The target is 2-isopropylmalate synthase from Methanosarcinales.

Target sequence: MGKGSKREQAITLKEVSVMTGNIITPTAAVKAIIDGEEHIEANTGVGPVDAALGTLESMLGERFKVKIRDFKIAAISGGSDALAEVIIGVEDENGRTVTARAAREDIVMASVEAFVTGINRLISIDR

Starting nanobody, numbered sequentially along the chain: EVQLVESGGGLVQAGGSLRLSCVASGIPVRSRILAWYRQPPGNERDWVATIYREILSYADSVKGRFTVSRDNAKNTLYLQMNSLEPEDTATYYCWDLNSKIWGQGTLVTVSS

The two are predicted to dock like this:
Amino acid sequence: MGKGSKREQAITLKEVSVMTGNIITPTAAVKAIIDGEEHIEANTGVGPVDAALGTLESMLGERFKVKIRDFKIAAISGGSDALAEVIIGVEDENGRTVTARAAREDIVMASVEAFVTGINRLISIDR
Amino acid sequence: EVQLVESGGGLVQAGGSLRLSCVASGIPVRSRILAWYRQPPGNERDWVATIYREILSYADSVKGRFTVSRDNAKNTLYLQMNSLEPEDTATYYCWDLNSKIWGQGTLVTVSS
Repeated sequence: MGKGSKREQAITLKEVSVMTGNIITPTAAVKAIIDGEEHIEANTGVGPVDAALGTLESMLGERFKVKIRDFKIAAISGGSDALAEVIIGVEDENGRTVTARAAREDIVMASVEAFVTGINRLISIDR
Repeated sequence: EVQLVESGGGLVQAGGSLRLSCVASGIPVRSRILAWYRQPPGNERDWVATIYREILSYADSVKGRFTVSRDNAKNTLYLQMNSLEPEDTATYYCWDLNSKIWGQGTLVTVSS
């Protein structure tokens, strides 16, 4: 029980909303529980995925410094029913890396879930 | 409004090199999440490489042989393919994650 996932200051994703349009700067608002406390932040990006990931990076910057090292988008077919599988490599300050994945019809949610999973794995490794 | 046009495909001998281009219009390539995919004959479309910010990601089968890059002045995404193998034979597509727009593809045939 050395990992202590229930005792870790893990990130629990609560809400993600994105706004984009033809002439609207993409934005994302994220609500997450970090260290048992609720945090809400919103940021812009060059697209909805970038806005969402950048918001998460900003929310964690002071608590846990991470970098995205790989961003793979697998299992995309040409159909409207296709799942987007996102695989993200995440690196901590010590150079340790983990790879996490998520699959959703919504690529924004797949990206955010994969990133949060990777962050939580890095946190549990340090235990 | 978003359009991606691939070029640079052709027939090449194993061990050879090709550089593919993807000219974008309607989007600036400098900050977008852009990817190269390939579809081998009779198979599904496979991920090859992604460029996102300064992050360059590659499929294991091409790592060390392929390099993705972009030229912001020409609004063009590139895929440099070295040490080509017959297994690299496919139609190559560029793709923009935000718009979900694909290019029309460019055929690469690697003969042994």

Every structure and outcome here is a computed prediction, not a laboratory measurement.

## Design 1: R53->G, S57->T, N98->M

The predicted effect of R53->G, S57->T and N98->M on binding is strongly negative. In the starting nanobody, the first template, R53 of CDR2 forms salt bridges with target D50 and E57. Binder S57 hydrogen-bonds to target D70 and the F71 backbone, and binder N98 to the target's V46 backbone. The variant cannot be placed reliably on the target. Losing the salt bridges is a plausible cause, though any of the edits may contribute.

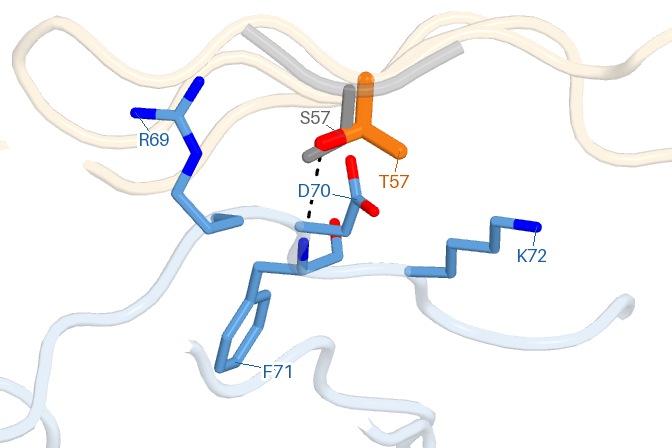
S57->T beside target R69, D70, F71 and K72, with the old side chain gray, the new one orange and target residues blue. In every panel, a dashed line is a polar contact in that particular model; some don't hold up in repeat predictions, and the text doesn't count them.

## Design 2: I55->F

In the prediction, I55->F seems to hurt binding badly. Binder I55, in CDR2, rests against I68 and D70 on a target strand. Phenylalanine keeps the position hydrophobic, but on this template it yields no dependable pose, so contacts cannot explain the loss.

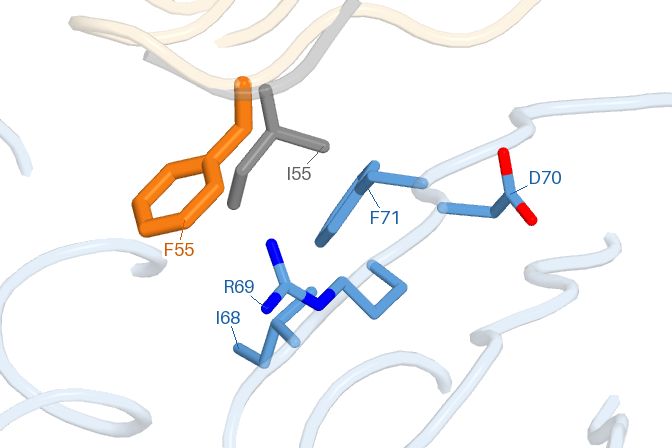
I55->F laid onto the earlier design's pose, beside target I68, R69, D70 and F71.

## Design 3: S31->A, R32->Y, Y52->F

Introduced together, S31->A, R32->Y and Y52->F are an improvement for predicted binding. In CDR1, A31 only grazes the target's V46 to P48 segment, where serine lay against V46. Binder Y32 packs against target P48, whereas arginine merely brushed V46. In CDR2, F52 gives up tyrosine's hydrogen bond to target D50, keeps its packing with D50, L53 and F71, and adds V49.

Elsewhere, binder R53 gains a hydrogen bond to the target's D50 backbone, binder N98 reaches target I107, and binder L97 leaves target V49. A ring against proline and a plain phenyl in a largely hydrophobic patch both seem suitable. This design becomes the template.

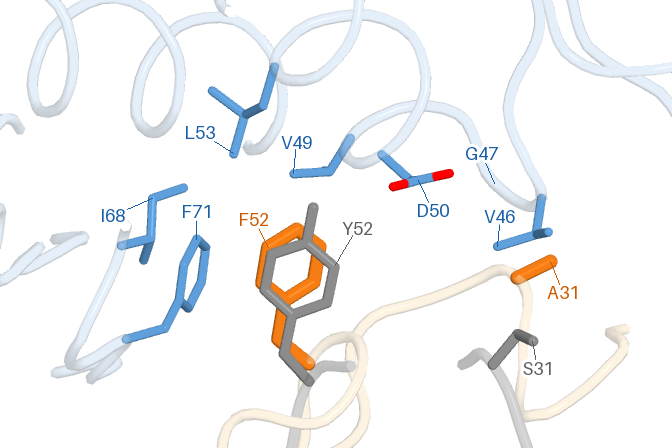
Y52->F and S31->A with target V46, V49, D50, L53 and F71.

## Design 4: I33->V, L97->W, N98->D

According to the prediction, I33->V, L97->W and N98->D make the binder better at holding the target. V33, in CDR1, keeps isoleucine's contacts with target V49 and F71 and adds I107. In CDR3, W97 retains target I73 and I107 and extends to A75 and A84, while D98 lies against target P48 instead of I107.

Binder P28 and A31 also settle against target V46, with A31 reaching target D50, although binder S57 loses its hydrogen bond to target D70. The broad indole probably covers more hydrophobic surface than leucine, but the gain belongs to the edits jointly. All three enter the template.

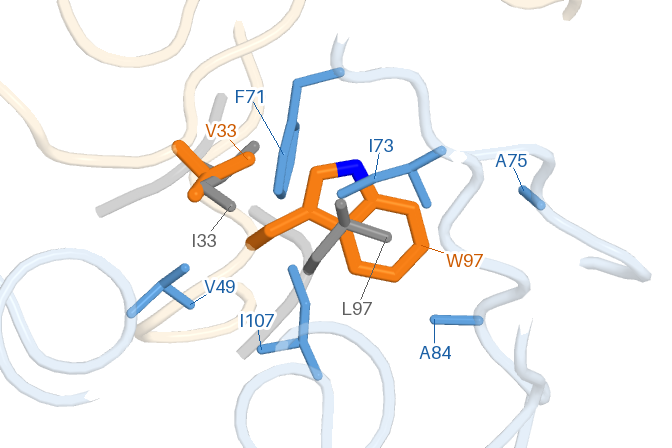
L97->W and I33->V with target V49, F71, I73, A75, A84 and I107.

## Design 5: F52->L, R53->D, S57->F

Computationally, the binder carrying F52->L, R53->D and S57->F binds very unfavorably compared with the template. No trustworthy pose emerges. The edits remove the ring lying against target V49, L53 and F71, reverse the charge facing target D50 and E57, and replace a serine bonded to the target's F71 backbone. Repulsion between carboxylates is one likely contributor.

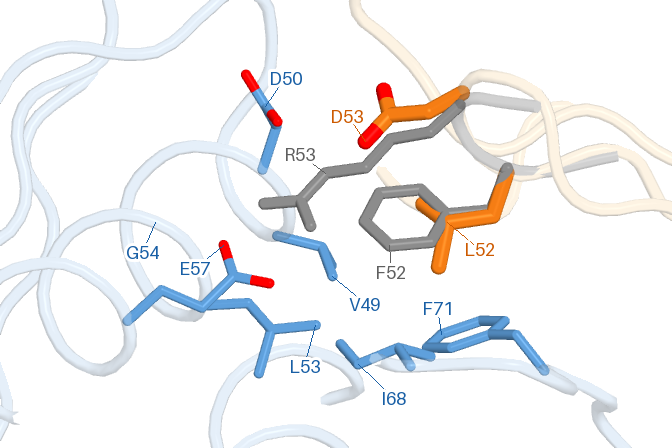
F52->L and R53->D laid onto the earlier design's pose, near target V49, D50, L53, E57 and F71.

## Design 6: R53->W

The R53->W mutant looks like a large step backward in predicted binding. Binder R53 bridges D50 and E57 on the target helix and bonds to the D50 backbone; with tryptophan, the binder's placement becomes uncertain. This lone edit suggests that the acidic site needs arginine's charged, hydrogen-bonding tip, for which bulk is no substitute.

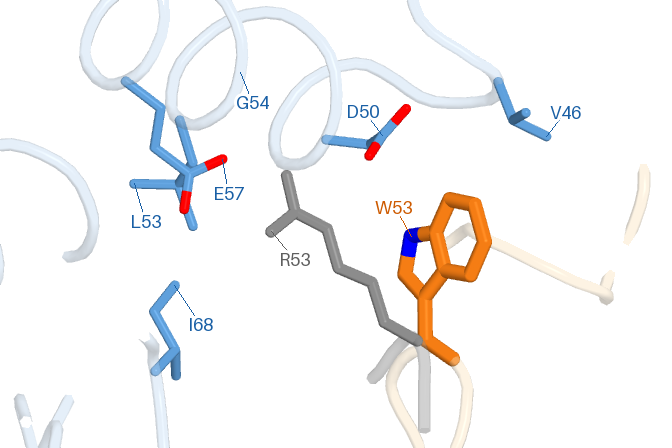
R53->W near target D50, L53, G54 and E57.

## Design 7: R30->V, A31->I, I55->N

The computed effect of R30->V, A31->I and I55->N on binding is strongly negative. Binder V30 loses arginine's contact with target V46, and binder I31 keeps target V46 but not D50. Binder N55 trades packing against target I68, D70 and F71 for a hydrogen bond to the D70 backbone. That polar contact may be poor compensation for the packing lost in both loops.

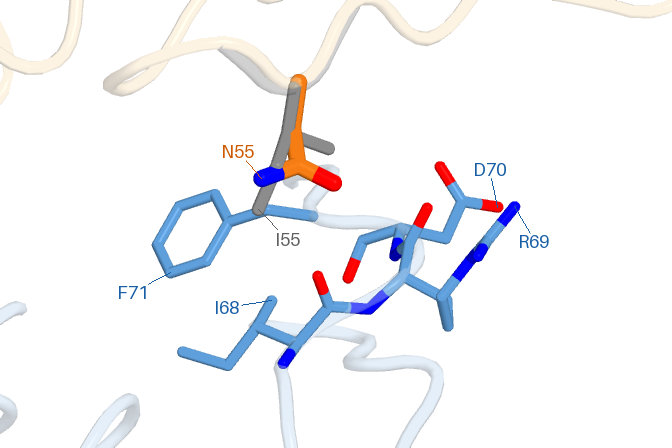
I55->N beside target I68, R69, D70 and F71.

## Design 8: P28->A, A31->F, F52->Y

As modelled, P28->A, A31->F and F52->Y seem to hurt binding severely. In the template, binder P28 and A31 meet target V46, and binder F52 lies against the target helix and F71. The variant has no reliable placement. Crowding at binder position 31 or the added hydroxyl at 52 could be responsible, but neither is isolated here.

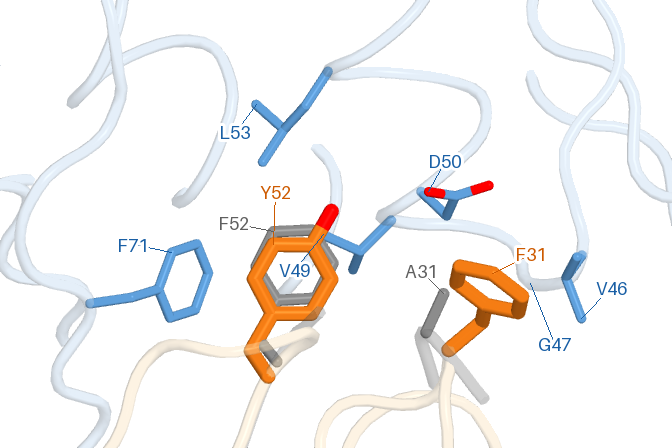
F52->Y and A31->F with target V46, V49, D50, L53 and F71.

## Design 9: V33->G

Introduced into this binder, V33->G is a setback for predicted binding. Valine touches target V49, F71 and I107, whereas glycine makes no lasting contact. Binder P28 and A31 also lose their packing. New contacts from framework Y37 and W47 to target I73, and from binder S57 to target D70, do not compensate. Valine probably both fills a hydrophobic space and steadies CDR1.

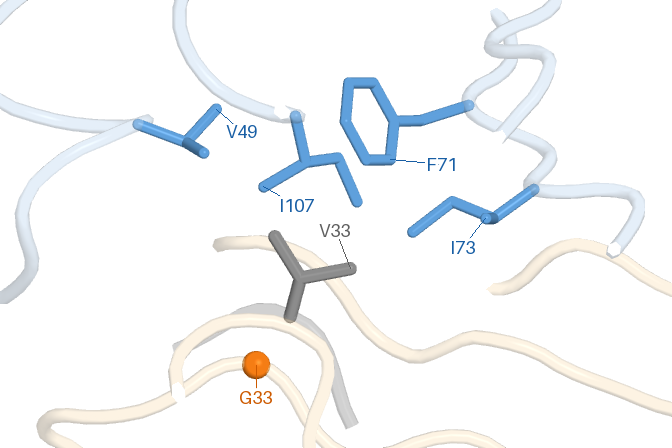
V33->G with target V49, F71, I73 and I107.

## Design 10: F52->Y

According to the prediction, F52->Y makes the binder far worse at holding the target. Tyrosine touches the same target residues as phenylalanine, V49, D50, L53 and F71, but neighboring binder R53 loses its hydrogen bond to the D50 backbone. The hydroxyl may be costly to bury or may nudge the loop, although so small a change in contacts hardly explains the size of the drop.

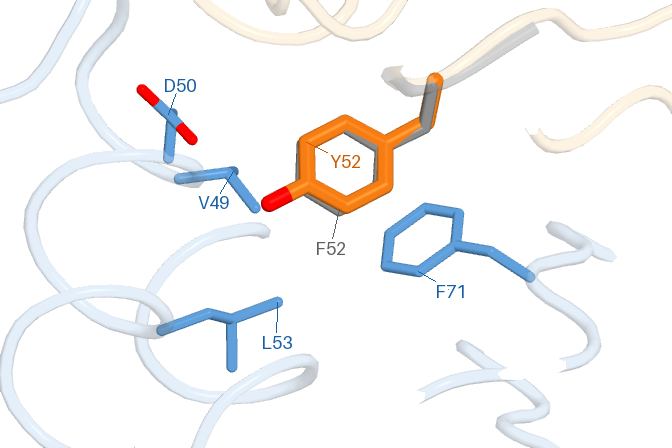
F52->Y with target V49, D50, L53 and F71.

## Design 11: R30->G, A31->M, D98->G

Computationally, the binder carrying R30->G, A31->M and D98->G binds much less favorably than the template. Binder G30 only skims target V46, which binder P28 also leaves. Binder M31 keeps target V46 but exchanges D50 for P26, and binder G98 loses target P48. The two glycines remove packing and may also loosen their loops.

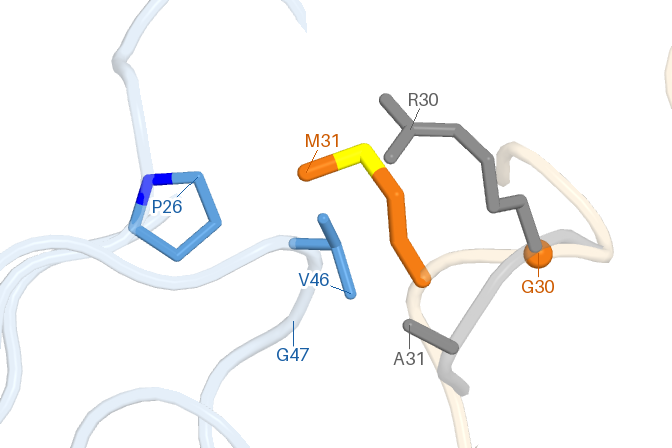
A31->M and R30->G near target P26, V46 and G47, with the old binder laid onto the new pose.

## Design 12: R30->H, Y32->R, D98->G

The mutant with R30->H, Y32->R and D98->G looks like a large step backward in the prediction. Binder H30 preserves the contact with target V46, but binder R32 scarcely reaches target P48, where tyrosine covered V46, G47 and P48. Binder G98 and P28 lose target P48 and V46, respectively. Uncovering this nonpolar segment is a plausible cause.

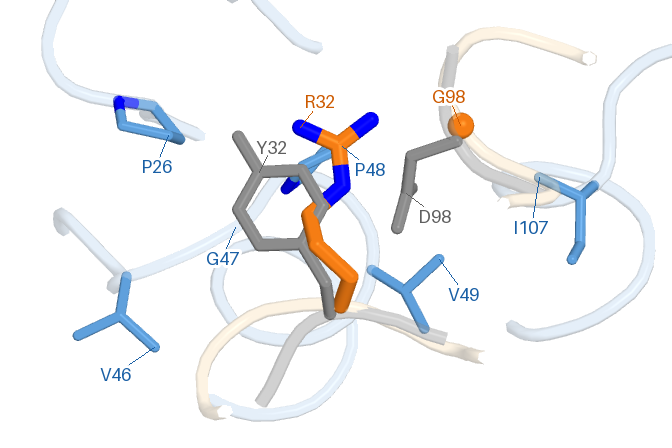
Y32->R and D98->G with target V46, G47, P48 and V49.

## Design 13: A31->Q, S57->W, D98->S

The expected effect of A31->Q, S57->W and D98->S on binding is strongly negative. In the template, binder A31 fits against target V46 and D50, binder S57 against target F71 and K72, and binder D98 against target P48. Enlarging two small side chains may crowd the interface, but without a credible pose this remains conjecture.

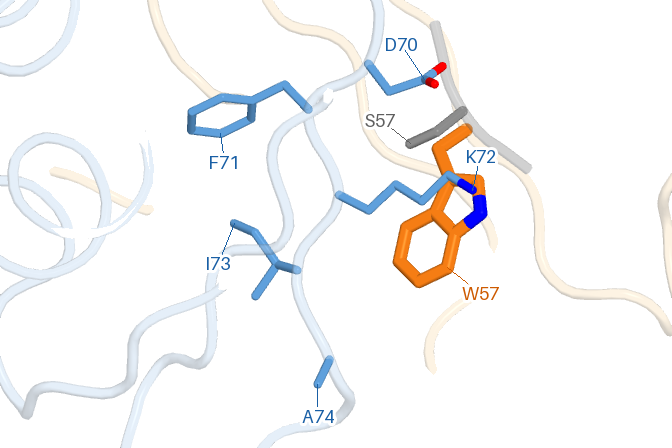
S57->W beside target D70, F71, K72 and I73.

## Design 14: R30->H, V33->T, R53->K

As computed, R30->H, V33->T and R53->K seem to hurt binding greatly, and the binder's position is left unresolved. Threonine brings a hydroxyl where valine meets hydrophobic target V49, F71 and I107. Lysine keeps the charge facing target D50 and E57 but lacks arginine's forked group of hydrogen-bond donors. Either could matter, as could the histidine replacing arginine beside target V46.

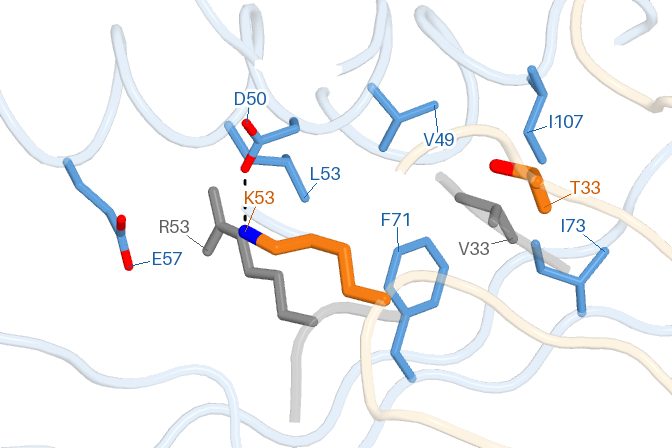
R53->K and V33->T with target V49, D50, E57, F71 and I107.

## Design 15: R30->I, A31->R, F52->M

Introduced together, R30->I, A31->R and F52->M are a major setback for predicted binding. Binder R31 leaves target V46 and D50 to hydrogen-bond with the target's I24 backbone. Binder I30 only brushes target V46, and binder P28 and Y32 lose it. Binder M52 keeps target V49 and F71 but not D50 or L53. The new bond apparently cannot offset this thinner packing.

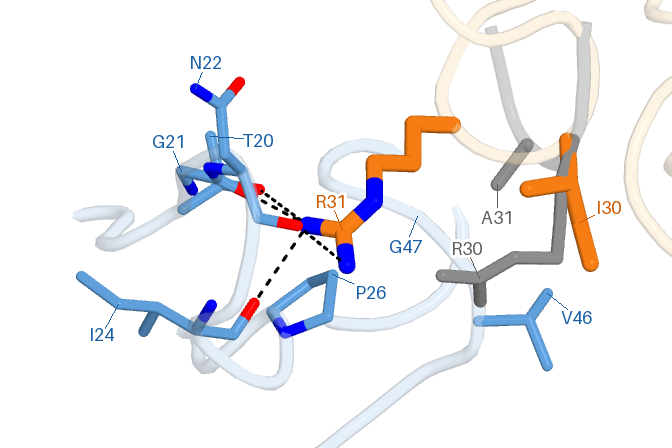
A31->R and R30->I near target I24, P26 and V46, with the old binder laid onto the new pose.

## Design 16: I55->F

According to the prediction, I55->F makes the binder better at holding the target than the template, still design 4. The ring keeps isoleucine's contacts with target I68, D70 and F71 and adds R69, while binder S57 loses its bond to the target's F71 backbone. The same edit fares badly in design 2, so the intervening edits may seat the binder in a way that accommodates the ring. F55 is carried forward.

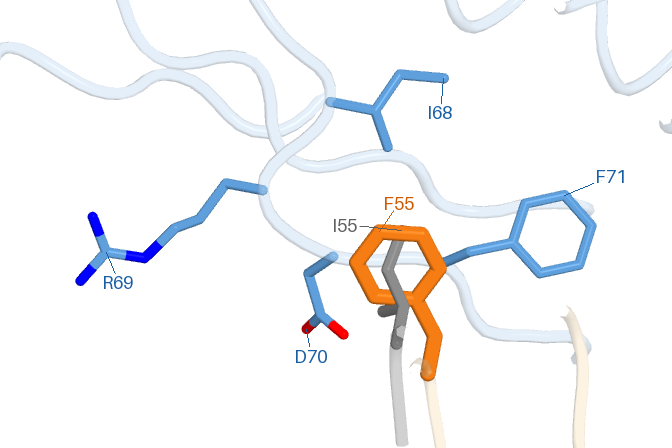
I55->F beside target I68, R69, D70 and F71.

## The resulting binder

Design 16 is the best overall and is predicted to bind far better than the start. It carries S31->A, R32->Y, I33->V, Y52->F, I55->F, L97->W and N98->D.

Final sequence: EVQLVESGGGLVQAGGSLRLSCVASGIPVRAYVLAWYRQPPGNERDWVATIFREFLSYADSVKGRFTVSRDNAKNTLYLQMNSLEPEDTATYYCWDWDSKIWGQGTLVTVSS

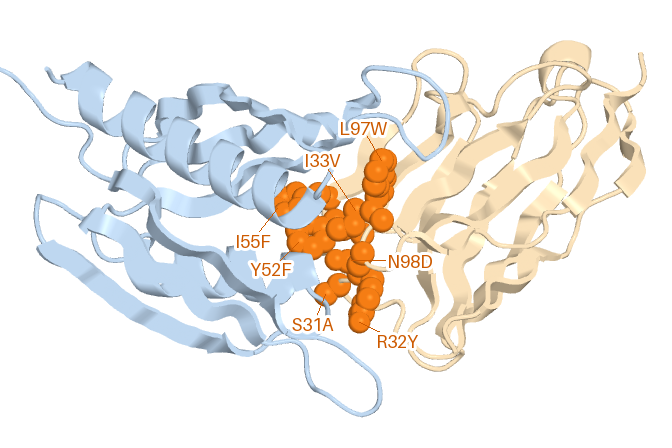
The final complex, with the target pale blue, the binder pale orange and side chains that differ from the start as orange spheres.

The predictions favor a mainly hydrophobic interface with a charged anchor, binder R53, paired with target D50 and E57. Beside it, binder position 52 prefers phenylalanine against target V49, L53 and F71, and position 33 a compact hydrophobe such as valine. Binder position 55 suits a hydrophobic side chain along the target's I68 to F71 strand, with phenylalanine helping only in the improved background.

The favored binder also places A31 and Y32 over the target's V46 loop, D98 against target P48, and W97 against target I73, A84 and I107, though these are supported only as groups of edits.

The predictions disfavor replacing binder R53, restoring the hydroxyl at 52 and removing the side chain at 33. Larger residues at 31 or 57, substitutions at 30 and glycine at 98 appear only in losing combinations, so they warrant caution without individual blame.